The binder, an antibody Fv, covers a helical patch and the neighbouring loops of a BON domain-containing protein from Legionella. All structures here are computer models, and each effect on binding is estimated from the modelled interface rather than measured.

The target sequence, which may be one domain of the protein, is: MKKLCIPLLSLSLLAGCQSMSGFNSYGQSFAVNGDEQISNAVRTSFSENEILADAPIQVSSDHGVVTLSGYVKKIRQADVAEQIASRVNGVKTVENRIIIRK

The starting binder is: VH: QVQLVESGPGLVQPSQSLSITCTVSGFPFSSYLFHWVRQSPGKGLEWLGVILNSGSTEYNAAFISRLSITKDNSKSQVFFKMNSLQPNDTAVYYCDREDQYVSVIDYWGQGTLVTVSA VL: DVLMTQSPLSLPVSLGDQASISCRSSQTLVDSNGNNLLEWYLQKPGQSPKLLIYKASREDYGVPDRFSGSGSGTDFTLKISRVEAEDLGVYYCFQSRYLPLTFGGGTKLEIK

Numbering runs sequentially along each chain, without an antibody numbering scheme, and binder residues are marked VH or VL. At the start, CDR-H3, CDR-L2 and the nearby VL framework meet the target. Each candidate is built on the running best and compared with it.

What happens with VH p.Ser54Asp in CDR-H2 and VL p.Tyr98His in CDR-L3? The pair is predicted to improve binding and becomes the running best. Neither position touches the target consistently, before or after. The pose shifts, but the contacts do not explain the gain, and neither mutation can be credited alone.

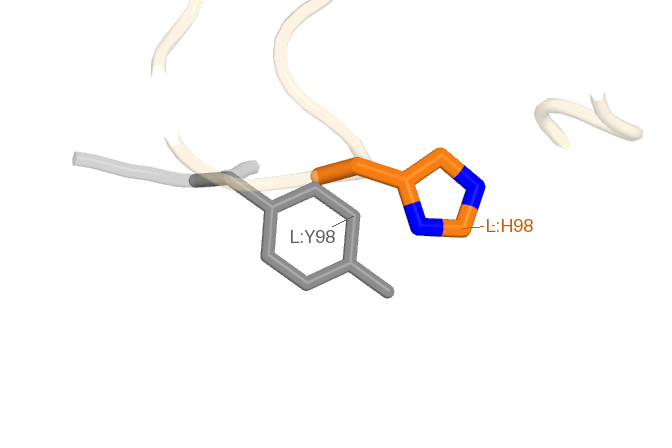
VL p.Tyr98His has no target residue near enough to draw; close-ups show the old side chain in gray, the new in orange and target residues in blue. These views use one predicted model apiece and draw its polar contacts as dashes; the discussion ignores those that don't recur across predictions.

How does a candidate fare with VH p.Asp99Phe, p.Tyr101Ala and p.Asp106Lys in CDR-H3, plus VL p.Tyr61Phe in CDR-L2? It is predicted to impair binding severely and is set aside. In the running best, both aspartates form salt bridges with target Arg76, VH Tyr101 lies against target Val80, Gln83, Ile84 and Arg87, and VL Tyr61 against target Ile51, Lys74 and Gln77. The candidate has no reliable pose. Removing the acids and placing a lysine near an arginine is a plausible cause, though the mutations cannot be separated.

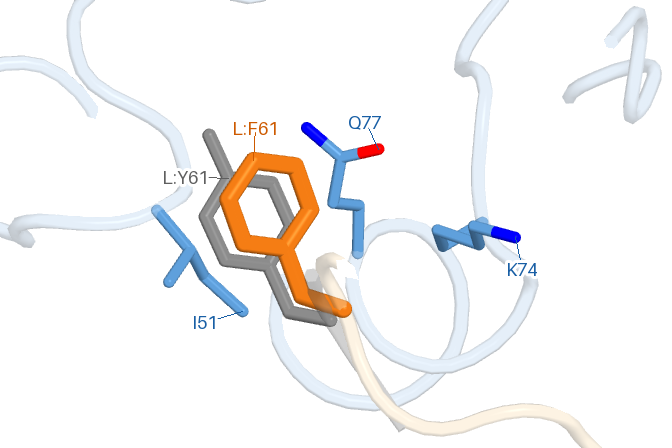
VL p.Tyr61Phe is laid onto the earlier pose beside target Ile51, Lys74 and Gln77.

What does VL p.Tyr61Lys do alone? Binding is predicted to be greatly impaired, so the tyrosine stays. Its ring rests on target Ile51, Lys74 and Gln77, whereas the lysine version cannot be placed with confidence. A positive charge probably sits poorly between a hydrophobic isoleucine and another lysine.

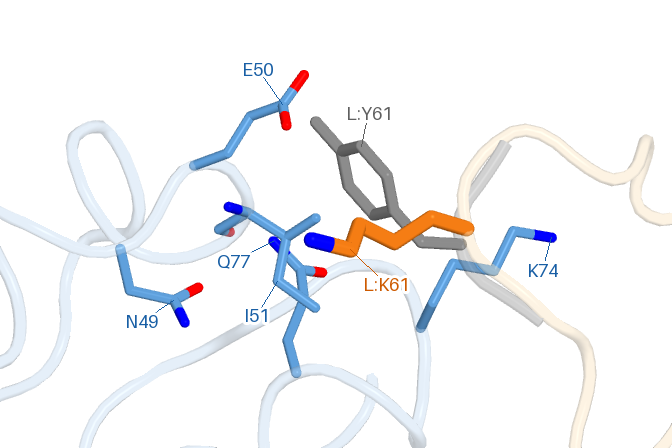
VL p.Tyr61Lys is overlaid on the earlier pose, with target Asn49, Glu50, Ile51, Lys74 and Gln77.

What follows from VH p.Val102Tyr and p.Asp106Ser, both in CDR-H3? Together they are predicted to impair binding sharply, and neither is kept. VH Val102 only grazes target Arg76, Asp79 and Val80, while VH Asp106 packs against that arginine and pairs with its charge. No dependable complex emerges. Serine cannot supply the salt bridge, and tyrosine may be too bulky for the valine's place.

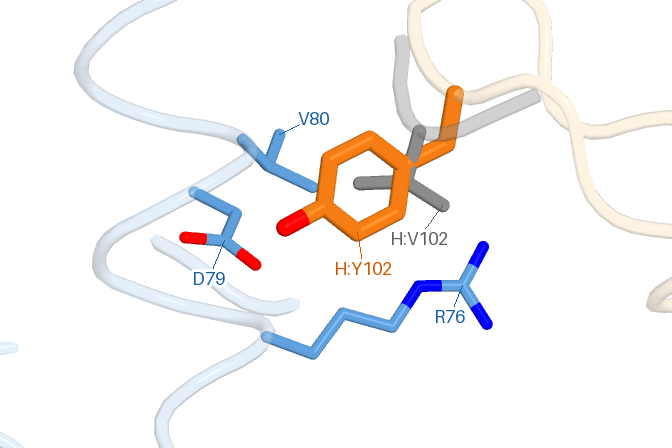
VH p.Val102Tyr is shown on the earlier pose near target Arg76, Asp79 and Val80.

What if VH p.Asp99Phe is combined with VL p.Tyr54Ile in the framework and VL p.Arg58Tyr and p.Glu59Ala in CDR-L2? This candidate is also predicted to impair binding heavily and is dropped. Beforehand, VH Asp99 forms a salt bridge with target Arg76. VL Tyr54 packs on that arginine and hydrogen-bonds to its backbone and to target Asp79. VL Arg58 rests on target Ile75 and pairs with Asp79, while VL Glu59 makes only glancing contact. The new pose is uncertain, perhaps because so many polar partners disappear at once.

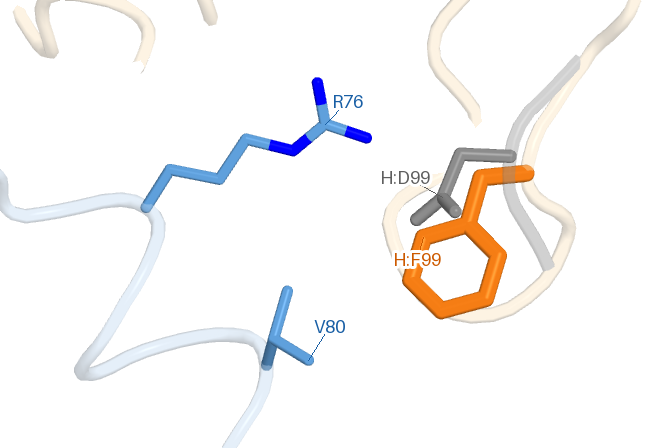
VH p.Asp99Phe is placed on the earlier pose beside target Arg76 and Val80.

How do VL p.Arg58His and p.Tyr61Met, both in CDR-L2, compare? They are predicted to improve binding, and both are carried forward. VL His58 still packs on target Ile75, with a hydrogen bond to Asp79 replacing the salt bridge. VL Met61 keeps the tyrosine's contacts with target Ile51, Lys74 and Gln77 and also reaches Arg76. As the pose shifts, VL Tyr54 gains packing on target Asp79 but loses its bond to the Arg76 backbone. Flexible, uncharged methionine may fit this site well, although the gain belongs to the pair.

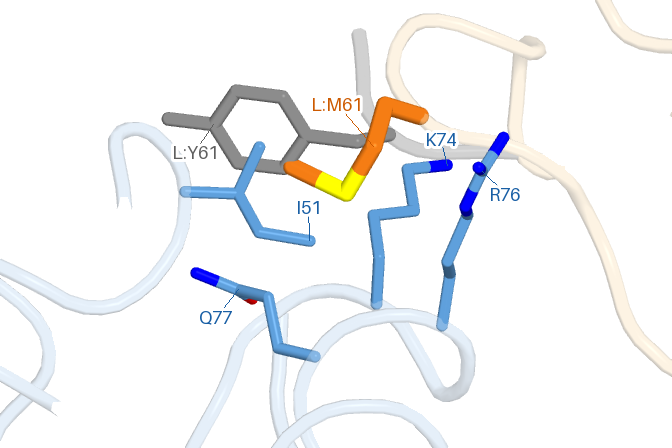
VL p.Tyr61Met appears among target Ile51, Lys74, Arg76 and Gln77.

What comes of VH p.Tyr101Phe in CDR-H3 with VL p.Glu59Trp in CDR-L2? The pair is predicted to impair binding greatly, leaving the running best unchanged. VH Tyr101 covers target Val80, Gln83, Ile84 and Arg87, and VL Glu59 just brushes target Ile75 and Arg76. The model cannot settle on a pose for the candidate. Phenylalanine removes only a hydroxyl, so exchanging an acid for bulky tryptophan is a tempting explanation, but either mutation could be responsible.

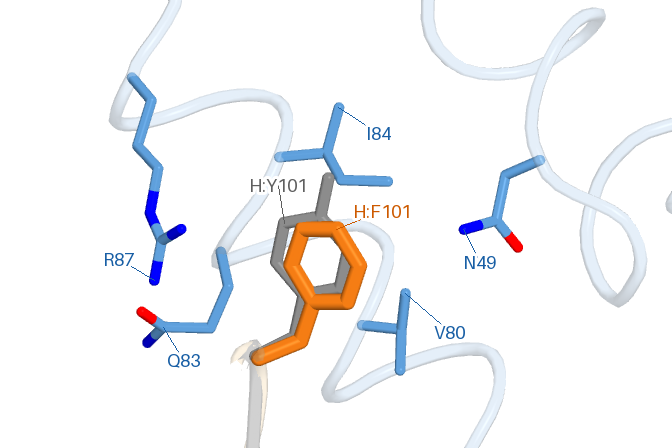
VH p.Tyr101Phe is superimposed on the earlier pose, with target Asn49, Val80, Gln83, Ile84 and Arg87.

What is the effect of VL p.Tyr54Ser in the framework and VL p.Asp60Lys in CDR-L2? Binding is predicted to be severely impaired, and both are discarded. VL Tyr54 packs on target Arg76 and Asp79 and hydrogen-bonds to the latter, while VL Asp60 forms a salt bridge with Arg76. No trustworthy pose remains. Serine is probably too small to replace the ring, and lysine may repel the arginine that aspartate attracts.

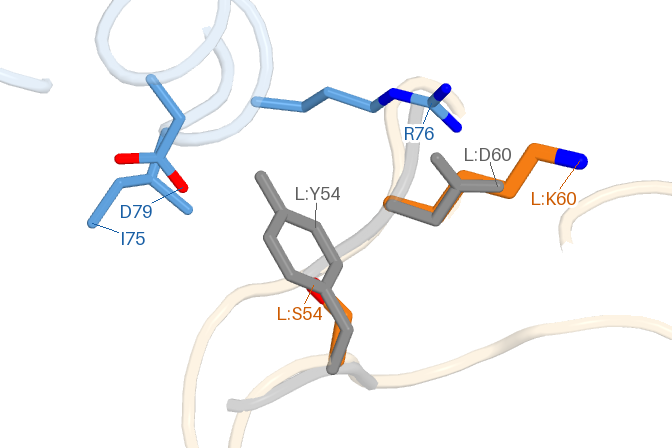
VL p.Tyr54Ser and p.Asp60Lys are laid onto the earlier pose near target Ile75, Arg76 and Asp79.

Where do VH p.Val102Met in CDR-H3 and VL p.His58Tyr in CDR-L2 lead? They are predicted to impair binding strongly and go no further. By now VH Val102 packs on target Asp79, and VL His58 hydrogen-bonds to that residue while resting on target Ile75. The candidate's placement is uncertain. Both replacements are larger, so crowding around target Asp79 is one possible reason.

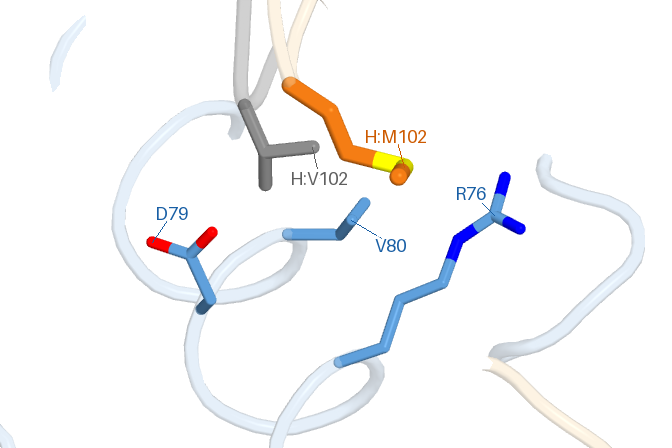
VH p.Val102Met is shown with target Arg76, Asp79 and Val80.

How does VH p.Asp99Ala in CDR-H3 fare alongside VL p.Met61Ile in CDR-L2? The combination is predicted to impair binding by a wide margin and is not kept. VH Ala99 scarcely reaches target Arg76, so the salt bridge is gone. The pose shifts, and VH Gln100 loses its backbone hydrogen bond to target Arg87. VL Ile61 touches the same residues as the methionine, which points toward the missing aspartate without proving it responsible.

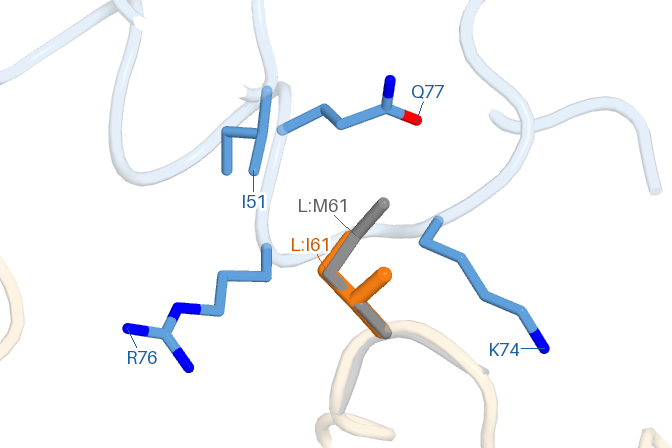
VL p.Met61Ile is drawn with the old binder laid onto the new pose, beside target Ile51, Lys74, Arg76 and Gln77.

What does VL p.Glu59Asp in CDR-L2 do by itself? It is predicted to improve binding and joins the running best. The glutamate only skims target Ile75 and Arg76. In a shifted pose, the aspartate packs on target Lys74, forms salt bridges with Lys74 and Lys102, and hydrogen-bonds to the Ile75 backbone. Its own backbone also bonds to that of target Arg76. The charge is unchanged, so the shorter side chain probably lets the loop settle closer, with its carboxylate better placed.

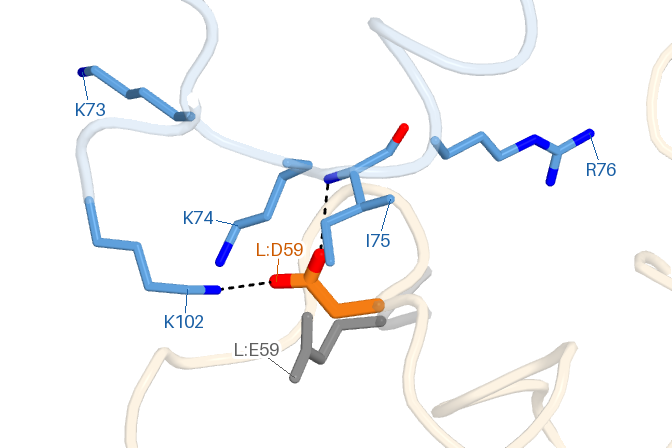
VL p.Glu59Asp is shown with target Lys73, Lys74, Ile75, Arg76 and Lys102.

What happens with VH p.Leu33Gly in CDR-H1, VH p.Glu58Lys in CDR-H2, VL p.Tyr54Phe in the framework and VL p.Asp60Asn in CDR-L2? Binding is predicted to improve, and all four are carried forward. Neither VH position has a lasting target contact before or after. VL Phe54 keeps the packing on target Arg76 and Asp79 but gives up the hydrogen bond to Asp79. VL Asn60 trades a salt bridge with target Arg76 for a hydrogen bond. The contacts do not explain the gain, but they suggest that the hydroxyl and this particular charge are dispensable here.

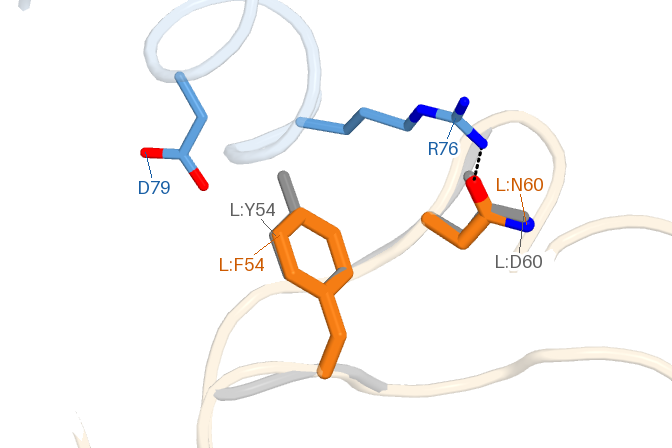
VL p.Tyr54Phe and p.Asp60Asn appear beside target Arg76 and Asp79, with the old binder laid onto the new pose.

How do VL p.Lys55Gly and p.Asn60Glu, both in CDR-L2, perform? They are predicted to impair binding markedly, and the running best stands. VL Lys55 lightly touches target Asp79, and VL Asn60 hydrogen-bonds to target Arg76. The candidate yields no credible pose. Glutamate may be too long where aspartate and asparagine both fit, or glycine may loosen the loop.

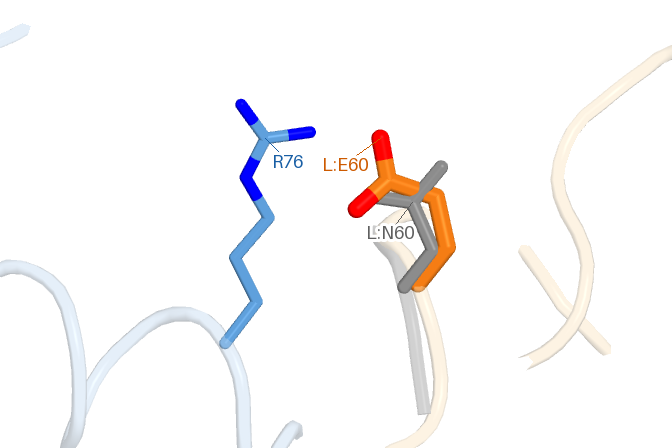
VL p.Asn60Glu is overlaid on the earlier pose next to target Arg76.

What results from VH p.Lys58Arg in CDR-H2 with VL p.Asn33Asp, p.Asp59Ser and p.Leu101Tyr, one in each VL CDR? This set is predicted to impair binding greatly and is left behind. Of these positions, only VL 59 touches the target steadily. In the shifted pose, serine keeps the backbone bond with target Arg76 but loses the packing and salt bridge with Lys74 and the bond to the Ile75 backbone. That loss is the likeliest cause, although it is not isolated.

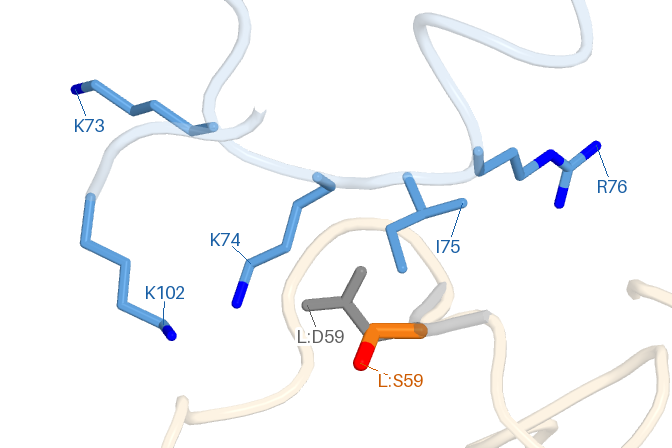
VL p.Asp59Ser is shown with target Lys73, Lys74, Ile75, Arg76 and Lys102.

What about VH p.Leu52Ile in CDR-H2 and VH p.Ser103Ala in CDR-H3? Predicted binding is about the same, and neither is adopted. The original residues have no consistent target contact. After a shift in pose, VH Ile52 brushes target Leu8 and VH Ala103 brushes target Leu14, touches apparently too light to matter.

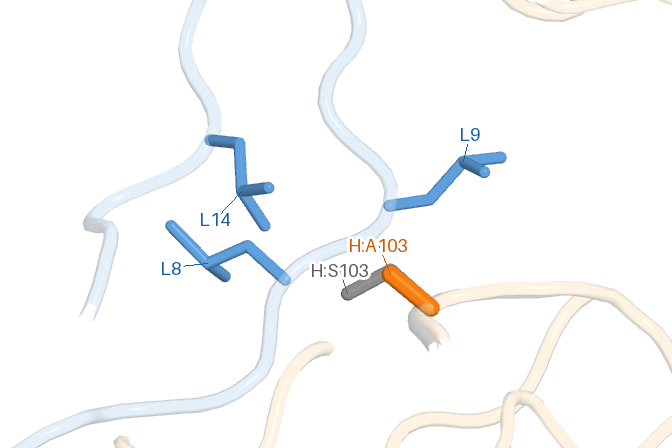
VH p.Ser103Ala is drawn near target Leu8, Leu9 and Leu14, with the old binder laid onto the new pose.

What does the framework mutation VL p.Phe54His do alone? It is predicted to impair binding severely, so phenylalanine stays. Where phenylalanine packs on target Arg76 and Asp79, histidine only grazes Asp79. The pose shifts, and although VL His58 gains packing on target Asp79, VL Met61 loses its packing on Arg76. The smaller, more polar ring seems unable to fill the space as phenylalanine or tyrosine does.

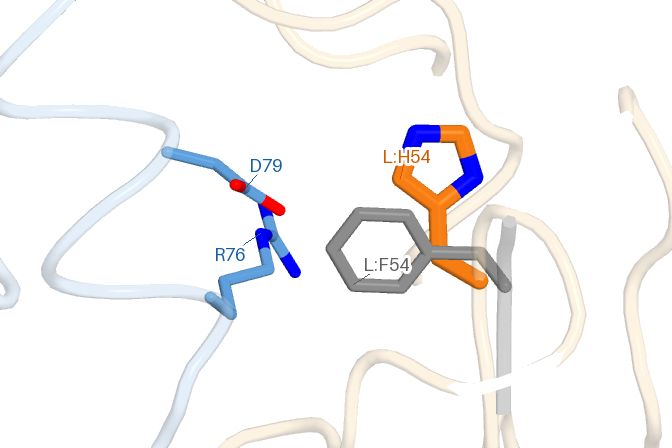
VL p.Phe54His appears beside target Arg76 and Asp79.

How does VL p.Leu101Lys in CDR-L3 compare? It leaves predicted binding essentially unchanged and is not retained. Neither side chain contacts the target steadily, which may be why the added charge makes so little difference.

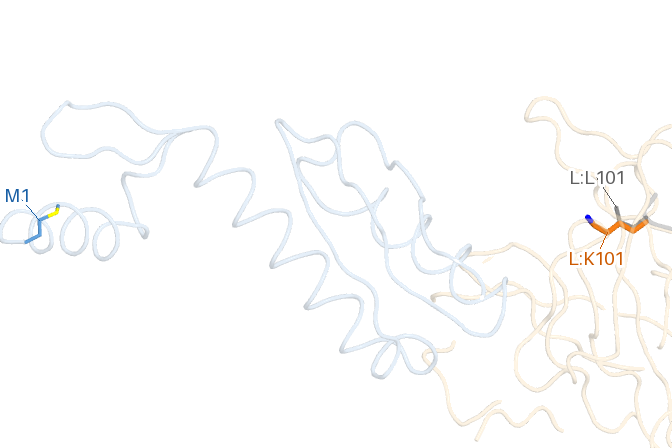
VL p.Leu101Lys is shown with target Met1.

The overall best design carries VH p.Leu33Gly, p.Ser54Asp and p.Glu58Lys, with VL p.Tyr54Phe, p.Arg58His, p.Glu59Asp, p.Asp60Asn, p.Tyr61Met and p.Tyr98His. Its interface is modelled with confidence, and it is predicted to improve binding greatly over the start.

Its sequence is: VH: QVQLVESGPGLVQPSQSLSITCTVSGFPFSSYGFHWVRQSPGKGLEWLGVILNDGSTKYNAAFISRLSITKDNSKSQVFFKMNSLQPNDTAVYYCDREDQYVSVIDYWGQGTLVTVSA VL: DVLMTQSPLSLPVSLGDQASISCRSSQTLVDSNGNNLLEWYLQKPGQSPKLLIFKASHDNMGVPDRFSGSGSGTDFTLKISRVEAEDLGVYYCFQSRHLPLTFGGGTKLEIK

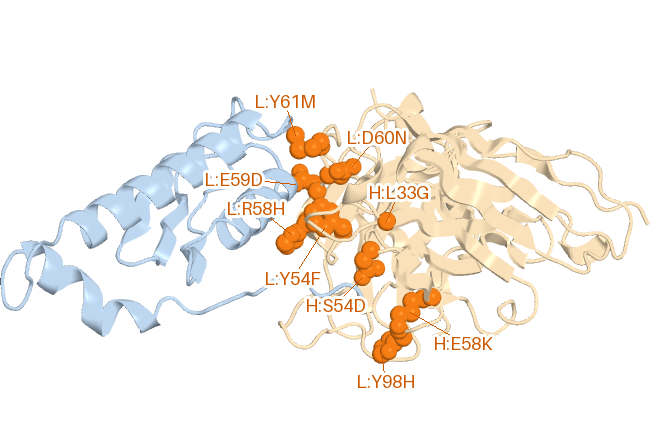
The whole final complex shows the target in pale blue and the binder in pale orange, with side chains that differ from the start as orange spheres.

The predictions favor a binder built around target Arg76 and Lys74. Arg76 is met by the acids VH Asp99 and Asp106, despite the like charge of VH Arg97 nearby, and by a short polar side chain, asparagine or aspartate, at VL 60. Lys74 is met by aspartates at VL 59 and VL 65 and by the backbone of VL Val63. Around these charges, the models favor a six-membered aromatic ring at VL 54, histidine at VL 58 toward target Asp79, and an uncharged packing residue such as methionine at VL 61. VH Tyr101 covers the helix from target Val80 to Arg87, with compact VH Val102 beside it.

The clearest things to avoid are lysine at VL 61 and histidine at VL 54, each predicted to impair binding greatly on its own. The predictions also disfavor removing the acids at VH 99, VH 106 or VL 59, lengthening VL 60, enlarging VH 102 or placing tyrosine at VL 58, though that evidence comes only from combined mutations.